Scientist: The target is a DUF1795 domain-containing protein from Micrococcales: MTDARTDSRRVPTTRLTTVSAHGGSVSFDVPADWETIVLSEDAGVVAALEPDRGGLFRTNFVLTAGPVDGPLGDWQRQFVHHDEEVADHLLLDHEELGVGGHAGSRRLTTHWTPARESVTTESWSTVVCSTGVTLTANVGTLRLTELSPLIDAVASSLVVREAGCVQDDVPGHSPA

The starting binder is: MVIVLVDEGASRRSVDRTVDWVREIGVPESEIRVIPADERDPRPGMRWRLVEDGRLKFVRRRR

The two are predicted to dock like this:
Amino acid sequence: MTDARTDSRRVPTTRLTTVSAHGGSVSFDVPADWETIVLSEDAGVVAALEPDRGGLFRTNFVLTAGPVDGPLGDWQRQFVHHDEEVADHLLLDHEELGVGGHAGSRRLTTHWTPARESVTTESWSTVVCSTGVTLTANVGTLRLTELSPLIDAVASSLVVREAGCVQDDVPGHSPA
Amino acid sequence: MVIVLVDEGASRRSVDRTVDWVREIGVPESEIRVIPADERDPRPGMRWRLVEDGRLKFVRRRR
């Protein structure tokens, strides 16, 4: 009997593929064999999910991008508000850092699934040209050591382009 | 094994809350170690660093 589960070097460095959102202005890389789902084109929500694991919690990345009239704090307020409504959530960490090439923030929280599995959520947020962008990683807490290199790679791949920042150049701005 | 690395100045309340959380995620108390953040511990396992203001940082191991 050969037990390959102890040889992490047999798992290749994960081949990544690019997922685009928000008209192509936002992108991130995920493992190529993960399931990509557009959750809402209107709300700019795209997810990538680990392949089915026999009913166990599937690690996933969720990208949310949408309009915001205000700075990063205004964009984050809806996520913080949502977190506080989830029973048993716990804020573990937060910090300010570069996100997608822009000033941003990171939050680390934990909560419980209905099946009582601990899930750690790490999110990276930024606001660029009145567009809020949040990338969220959801991972089983006991798998953090195993999956943190992947999470780091995905988070580091986030790109938020400034295309459209000049929308107040709409032709109607000069007296016509 | 979960190792909680405690920064100087972290309160006893925050340490107790952290240990409680680690037990709640399913780690038996015999598998929880609480040590000063400057102490070297070569054991394999999940590591969390508890800072003075109560934040809990997952320690990402390079290798």

Colleague: Every structure and binding outcome here is computed rather than measured.

Scientist: The first round is A10V+G45A+R55T+R61E. Binder R55, on strand 4, lies against target D93 and H94 and forms a salt bridge with D93. The other three, all in loops, have no steady contact. Would this be a gain or a loss?

Colleague: A predicted gain. T55 still touches D93 but gives up the salt bridge and H94, while A45 grazes target T145. Threonine suits a strand, which may help, but no single replacement can take the credit. This design becomes the parent, the best so far, on which we build.

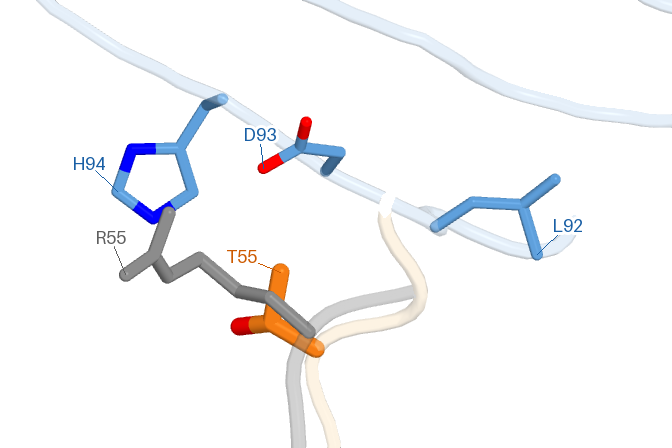
R55T beside target L92, D93 and H94, with the old side chain gray, the new one orange and target residues blue. In every panel, a dashed line is a polar contact in that particular model; the discussion ignores those that don't recur across predictions.

Scientist: Binder E24, on helix 1, rests against target W112, and T55 against D93. Does E24D+T55V make the binder stick better?

Colleague: No, predicted binding is far worse, with no reliable placement on the target. Aspartate is shorter and less suited to a helix, and valine removes a hydroxyl beside an acidic residue. Either could matter. The parent stays.

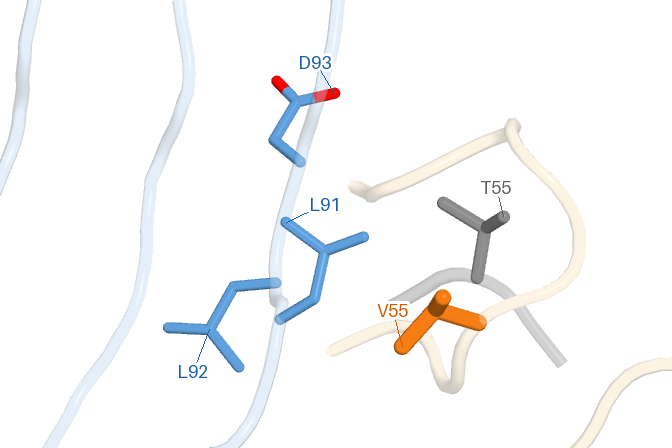
T55V near target L91, L92 and D93.

Scientist: Imagine the parent with I25Y+T55I. Binder I25, also on helix 1, nestles among target W112, S118, T141 and L142, and T55 touches D93. How would affinity compare?

Colleague: Much lower, in the prediction, and the complex becomes uncertain. Tyrosine may be too large for that niche, and isoleucine offers D93 nothing polar.

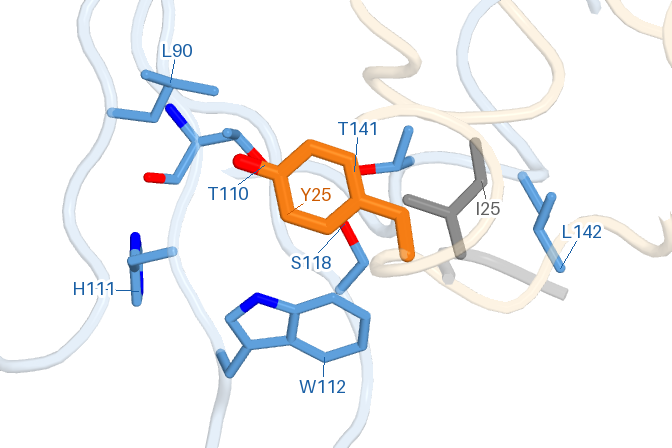
I25Y, laid onto the parent's pose, near target W112, S118, T141 and L142.

Scientist: Next is I25L+L56K+F58H+R60L. Besides I25 in its niche, this involves strand 4, where L56 contacts target L92 through both its side chain and a backbone hydrogen bond, and F58 covers target L144, T145 and S148. In the following loop, R60 forms salt bridges with target E122 and D152, close to the like-charged R106. Gain, loss or no change?

Colleague: A large predicted loss, with no dependable pose. Two hydrophobic contacts turn polar while a salt-bridging residue turns hydrophobic, so the chemistry is probably mismatched in several places.

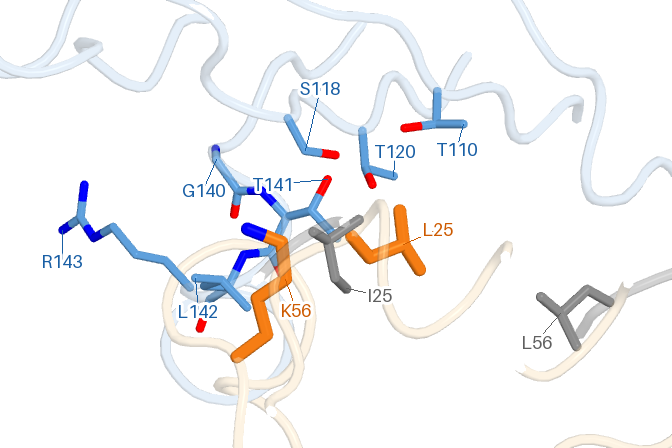
I25L and L56K, overlaid on the parent's pose, with target residues including S118, T141 and L142.

Scientist: Would E24Q+R60Y help or hurt? It changes the binder's contact with target W112 and its bridges to E122 and D152.

Colleague: It is predicted to hurt badly, leaving the binding mode unresolved. Glutamine keeps glutamate's length, whereas tyrosine cannot supply arginine's positive charge, so I suspect R60Y more.

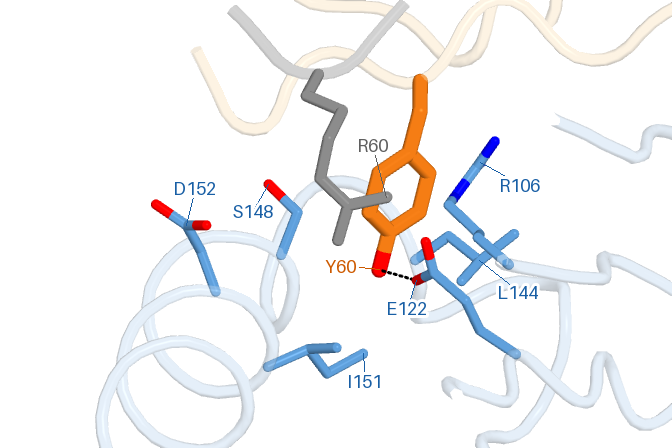
R60Y near target R106, E122 and D152.

Scientist: Binder M46, on strand 3, touches target L142. T55 and K57 flank L56 and both meet target D93, K57 through a salt bridge, while L56 pairs with L92. Does M46S+T55A+L56M+K57L improve binding?

Colleague: No, modelled binding falls sharply, and no clear pose emerges. Serine probably cannot cover L142 as methionine does, and D93 is left without either polar neighbor.

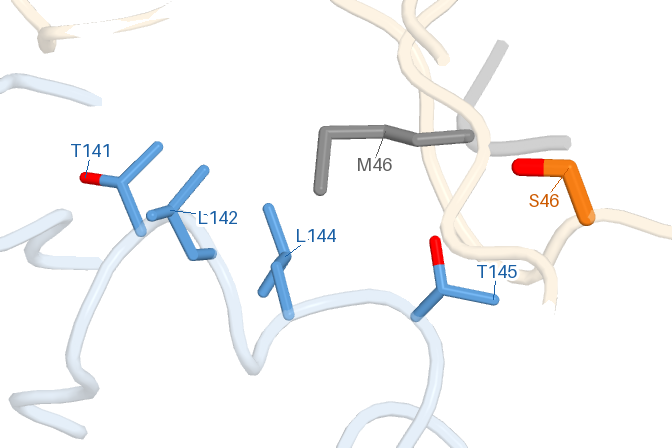
M46S, superimposed on the parent's pose, beside target T141, L142, L144 and T145.

Scientist: Suppose we take I25L+A45L+T55I+K57N. I25 sits by target W112 and L142, A45 just reaches T145, and T55 and K57 face D93. Where would affinity stand?

Colleague: Far below the parent's, as computed, without a trustworthy complex. Asparagine cannot keep the salt bridge to D93, and leucine at 45 may crowd T145, but the effects cannot be separated.

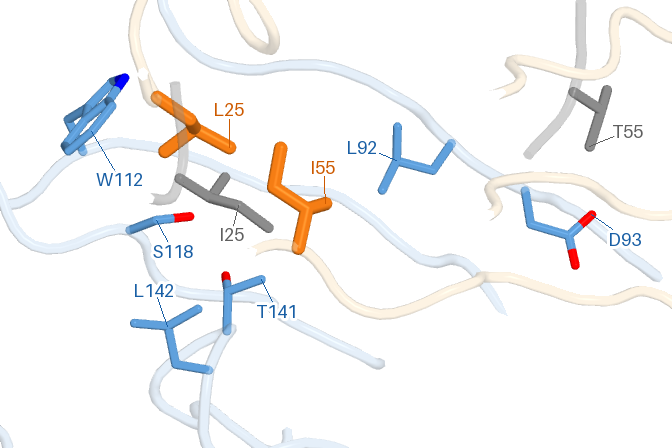
I25L and T55I with target L92, D93, W112 and L142.

Scientist: E24M+I25F+L56D+R60S alters the helix where it meets target W112, the strand at L92, and the loop at E122 and D152. Gain, loss or no change?

Colleague: A heavy predicted loss, and the binder has no settled position. Aspartate would put a charge against hydrophobic L92, and serine abandons the salt bridges. Either might be enough.

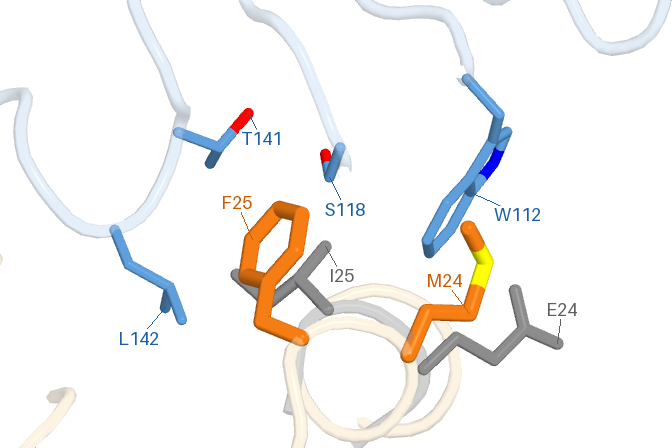
I25F and E24M, laid onto the parent's pose, near target W112, S118, T141 and L142.

Scientist: Is I25M+A45L+M46L+F58S a gain or a loss? I25 and M46 share target L142, while A45 skims T145 and F58 lies over L144, T145 and S148.

Colleague: A large loss in the prediction, with the docking left in doubt. Trading phenylalanine for serine strips a broad hydrophobic surface from that target helix, a plausible cause, though the other replacements also reshape the packing nearby.

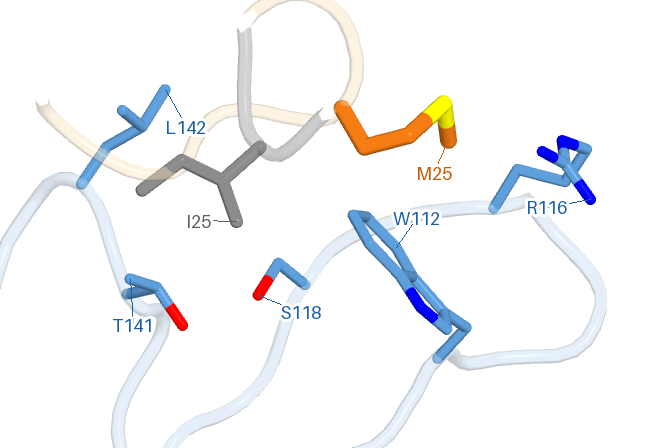
I25M among target W112, R116, S118, T141 and L142.

Scientist: Does I25F+T55I+L56M+R60L tighten binding? The old residues meet the target's W112 niche, D93, L92 and the E122 and D152 pair, respectively.

Colleague: No, binding is expected to be much weaker, and no convincing pose appears. Hydrophobic side chains at 55 and 60 would face acidic groups they cannot satisfy, and phenylalanine may overfill the niche.

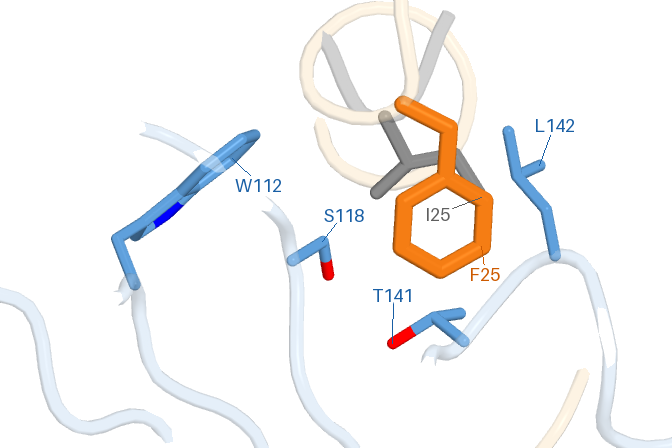
I25F, overlaid on the parent's pose, beside target W112, S118, T141 and L142.

Scientist: Picture a binder differing only by L56A+R60G, shrinking the side chains that meet target L92 and the two acids E122 and D152. How does it compare?

Colleague: Its predicted affinity is much lower. A56 keeps the backbone hydrogen bond to L92 but loses the side-chain packing, G60 has no steady contact, and binder E61 now touches target T145. This suggests that strand pairing cannot make up for the missing side chains.

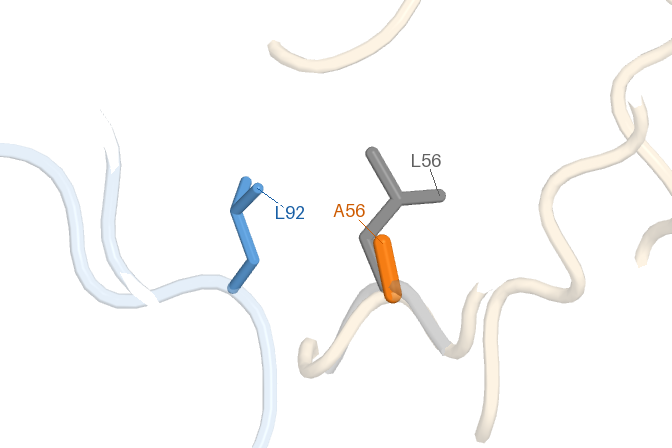
L56A opposite target L92.

Scientist: A45T+F58V changes the binder's light touch on target T145 and its ring over L144, T145 and S148. Gain, loss or no change?

Colleague: A large computed loss, with no secure placement. Valine is hydrophobic and suits a strand, so if position 58 is responsible, size and reach matter too. Threonine at 45 could also contribute.

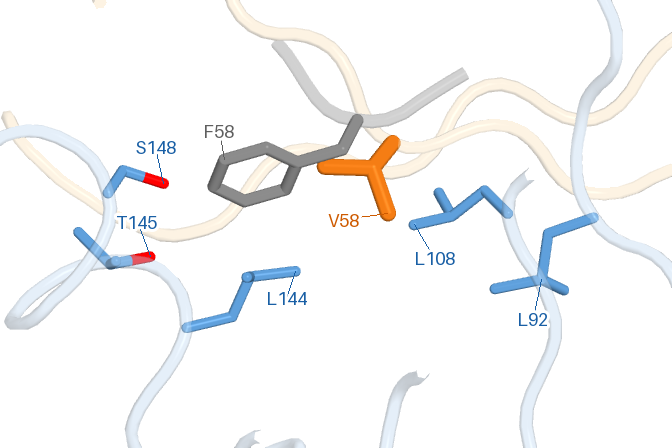
F58V near target L108, L144, T145 and S148.

Scientist: What about M46L+R60K, at the contact with target L142 and the bridges to E122 and D152? A gain or a loss?

Colleague: A steep predicted loss, and the pose is uncertain. Both replacements keep their chemical class, so shape may be the issue. Leucine branches where methionine is flexible, and lysine lacks arginine's broad hydrogen-bonding head.

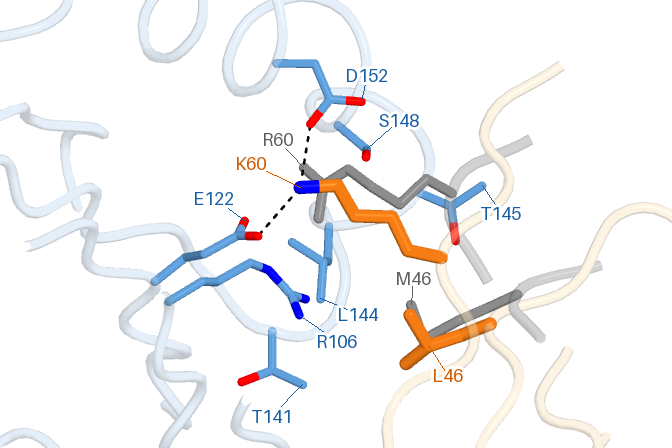
R60K and M46L with target residues including E122, T141, L144 and D152.

Scientist: Binder W48, on strand 3, reaches target L92, L108 and L144. L56 meets L92, K57 bridges to D93, and R60 to E122 and D152. Does W48F+L56F+K57R+R60K strengthen binding?

Colleague: No, it is predicted to weaken it greatly. R57 and K60 keep the salt bridges, and K60 adds a hydrogen bond to target S148. But F48 only brushes L92, and F56 lies against target L90 and L92 without the backbone hydrogen bond. T55 also loses D93, and F58 loses S148. I infer that charge pairs cannot rescue poorer central packing and strand pairing.

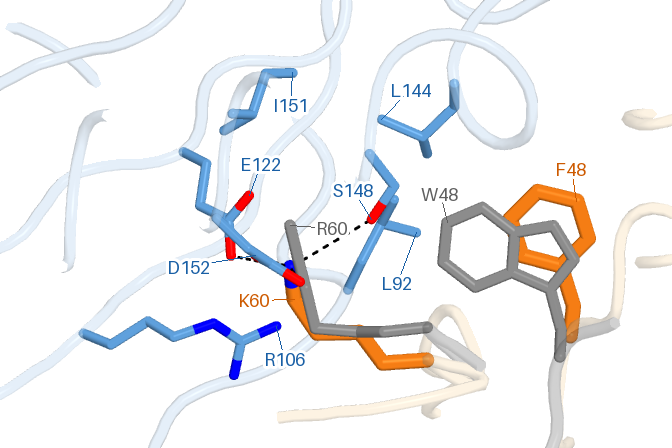
R60K and W48F with target L92, E122, L144, S148 and D152.

Scientist: Consider E24Q+I25K+M46I+R60Y. E24 and I25 lean on target W112, I25 and M46 on L142, and R60 pairs with E122 and D152. How would affinity compare?

Colleague: It is modelled as far lower, with no well-defined complex. Lysine would bring a charge into a largely hydrophobic niche, while tyrosine removes one where the target has acids to receive it.

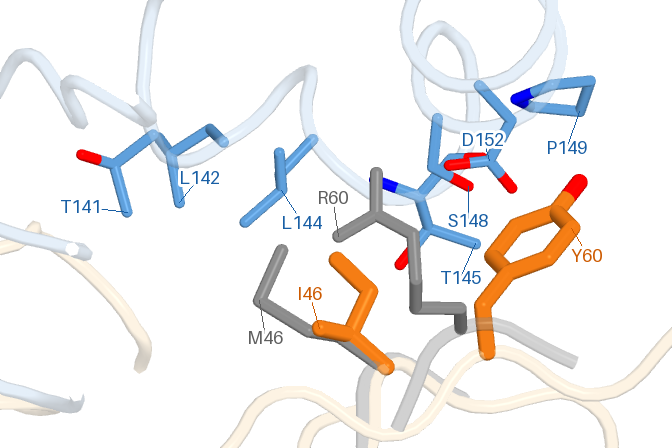
R60Y and M46I, superimposed on the parent's pose, near target L142, T145, S148 and D152.

Scientist: Now L5H+I25V. Binder L5, on strand 1, has no steady target contact, and I25 touches W112, S118, T141 and L142. Gain, loss or no change?

Colleague: A predicted gain, so this becomes the parent. V25 keeps S118, T141 and L142 but lets go of W112, and H5 makes no steady contact. A smaller branched side chain may seat the helix more comfortably, but the contacts don't explain the gain, and L5H could act through the fold.

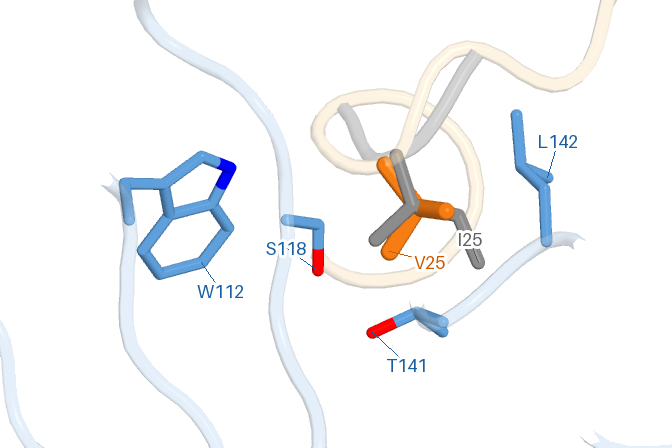
I25V beside target W112, S118, T141 and L142.

Scientist: From that parent, would E24L+T55Y+L56A+R63Q be a gain or a loss? E24 touches target W112, T55 touches D93, L56 pairs with L92, and R63, at the binder's end, has no steady partner.

Colleague: A large predicted loss, and the binder shifts. L24 still meets W112, but Y55 turns to target L91, and A56 only skims L92 and D93, without the backbone hydrogen bond. V25 loses L142, W48 loses L108, and K57 loses its salt bridge. Alanine kept that backbone bond alongside R60G, so the slip probably involves more than L56A, perhaps the bulky tyrosine.

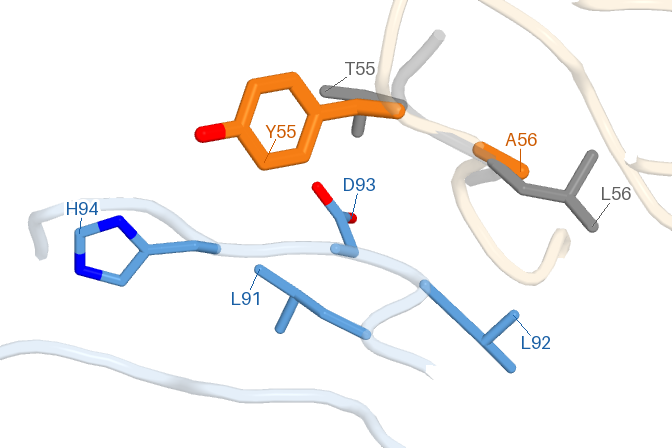
L56A and T55Y along target L91, L92, D93 and H94.

Scientist: Binder W21, on helix 1, spans target L92, T110, W112 and T141, and L56 also lies against L92. Does W21L+L56Y make it hold better?

Colleague: No, computed binding is far poorer, with no reliable pose. Leucine probably cannot span what tryptophan does, and tyrosine may disturb the strand pairing.

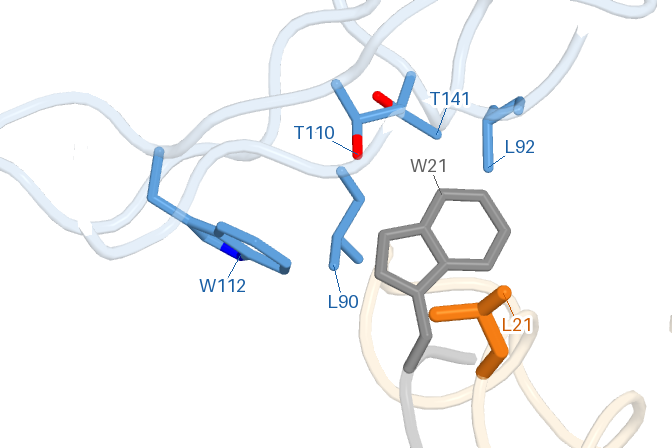
W21L among target L90, L92, T110, W112 and T141.

Scientist: Imagine the parent with just E24Q+R63K. E24 rests against target W112, and R63 has no steady contact. How would affinity compare?

Colleague: It is predicted to be about the same, so the parent stays. Q24 still lies against W112, and K63 remains unengaged. The charge at 24 seems dispensable, which supports suspecting R60Y in the E24Q+R60Y round, although that had a different parent.

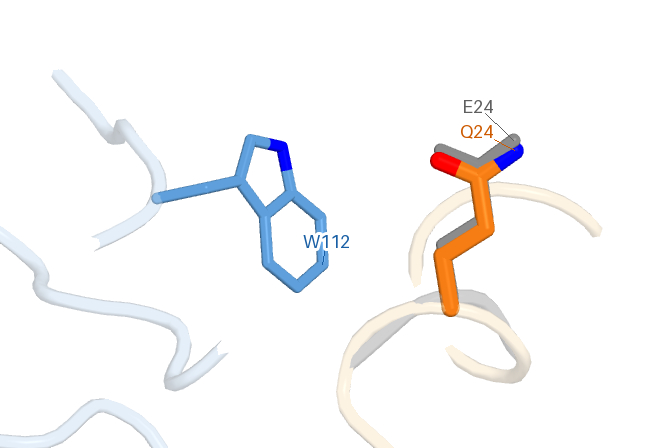
E24Q against target W112.

Scientist: Which design is best overall?

Colleague: The one carrying L5H+A10V+I25V+G45A+R55T+R61E, which has a confidently modelled interface and is predicted to bind far better than the start: MVIVHVDEGVSRRSVDRTVDWVREVGVPESEIRVIPADERDPRPAMRWRLVEDGTLKFVRERR

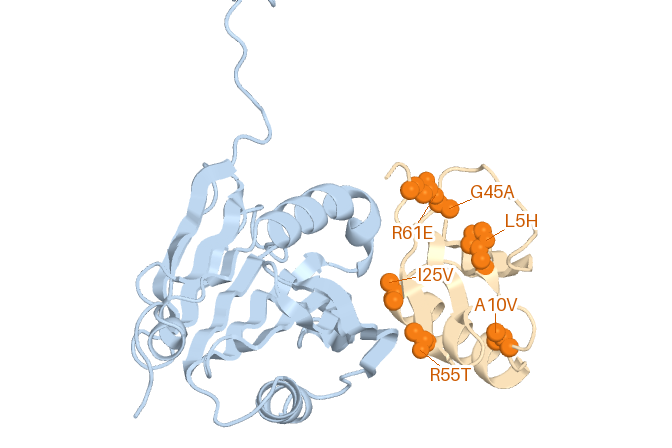
The final complex, with the target pale blue, the binder pale orange and side chains that differ from the start as orange spheres.

Scientist: So what does this target want from a binder?

Colleague: The predictions favor a large aromatic center, with binder W21 over target L92, T110, W112 and T141, W48 against L92, L108 and L144, and F58 over L144, T145 and S148. Around it, they favor compact valine at 25 and flexible methionine at 46, both meeting target L142, and glutamate or glutamine at 24 beside W112.

Along the target's strand, they favor L56 for both packing and backbone pairing with L92, flanked by small, polar T55 and positive K57 facing D93. Arginine at 60 supplies the salt bridges to target E122 and D152.

They disfavor shrinking the aromatics, putting bulk or charge at 25 or 56, and replacing the polar partners of the target's acids with hydrophobic residues. Since every round combines replacements, these preferences are inferences, and even chemically conservative pairs can bring a large predicted loss.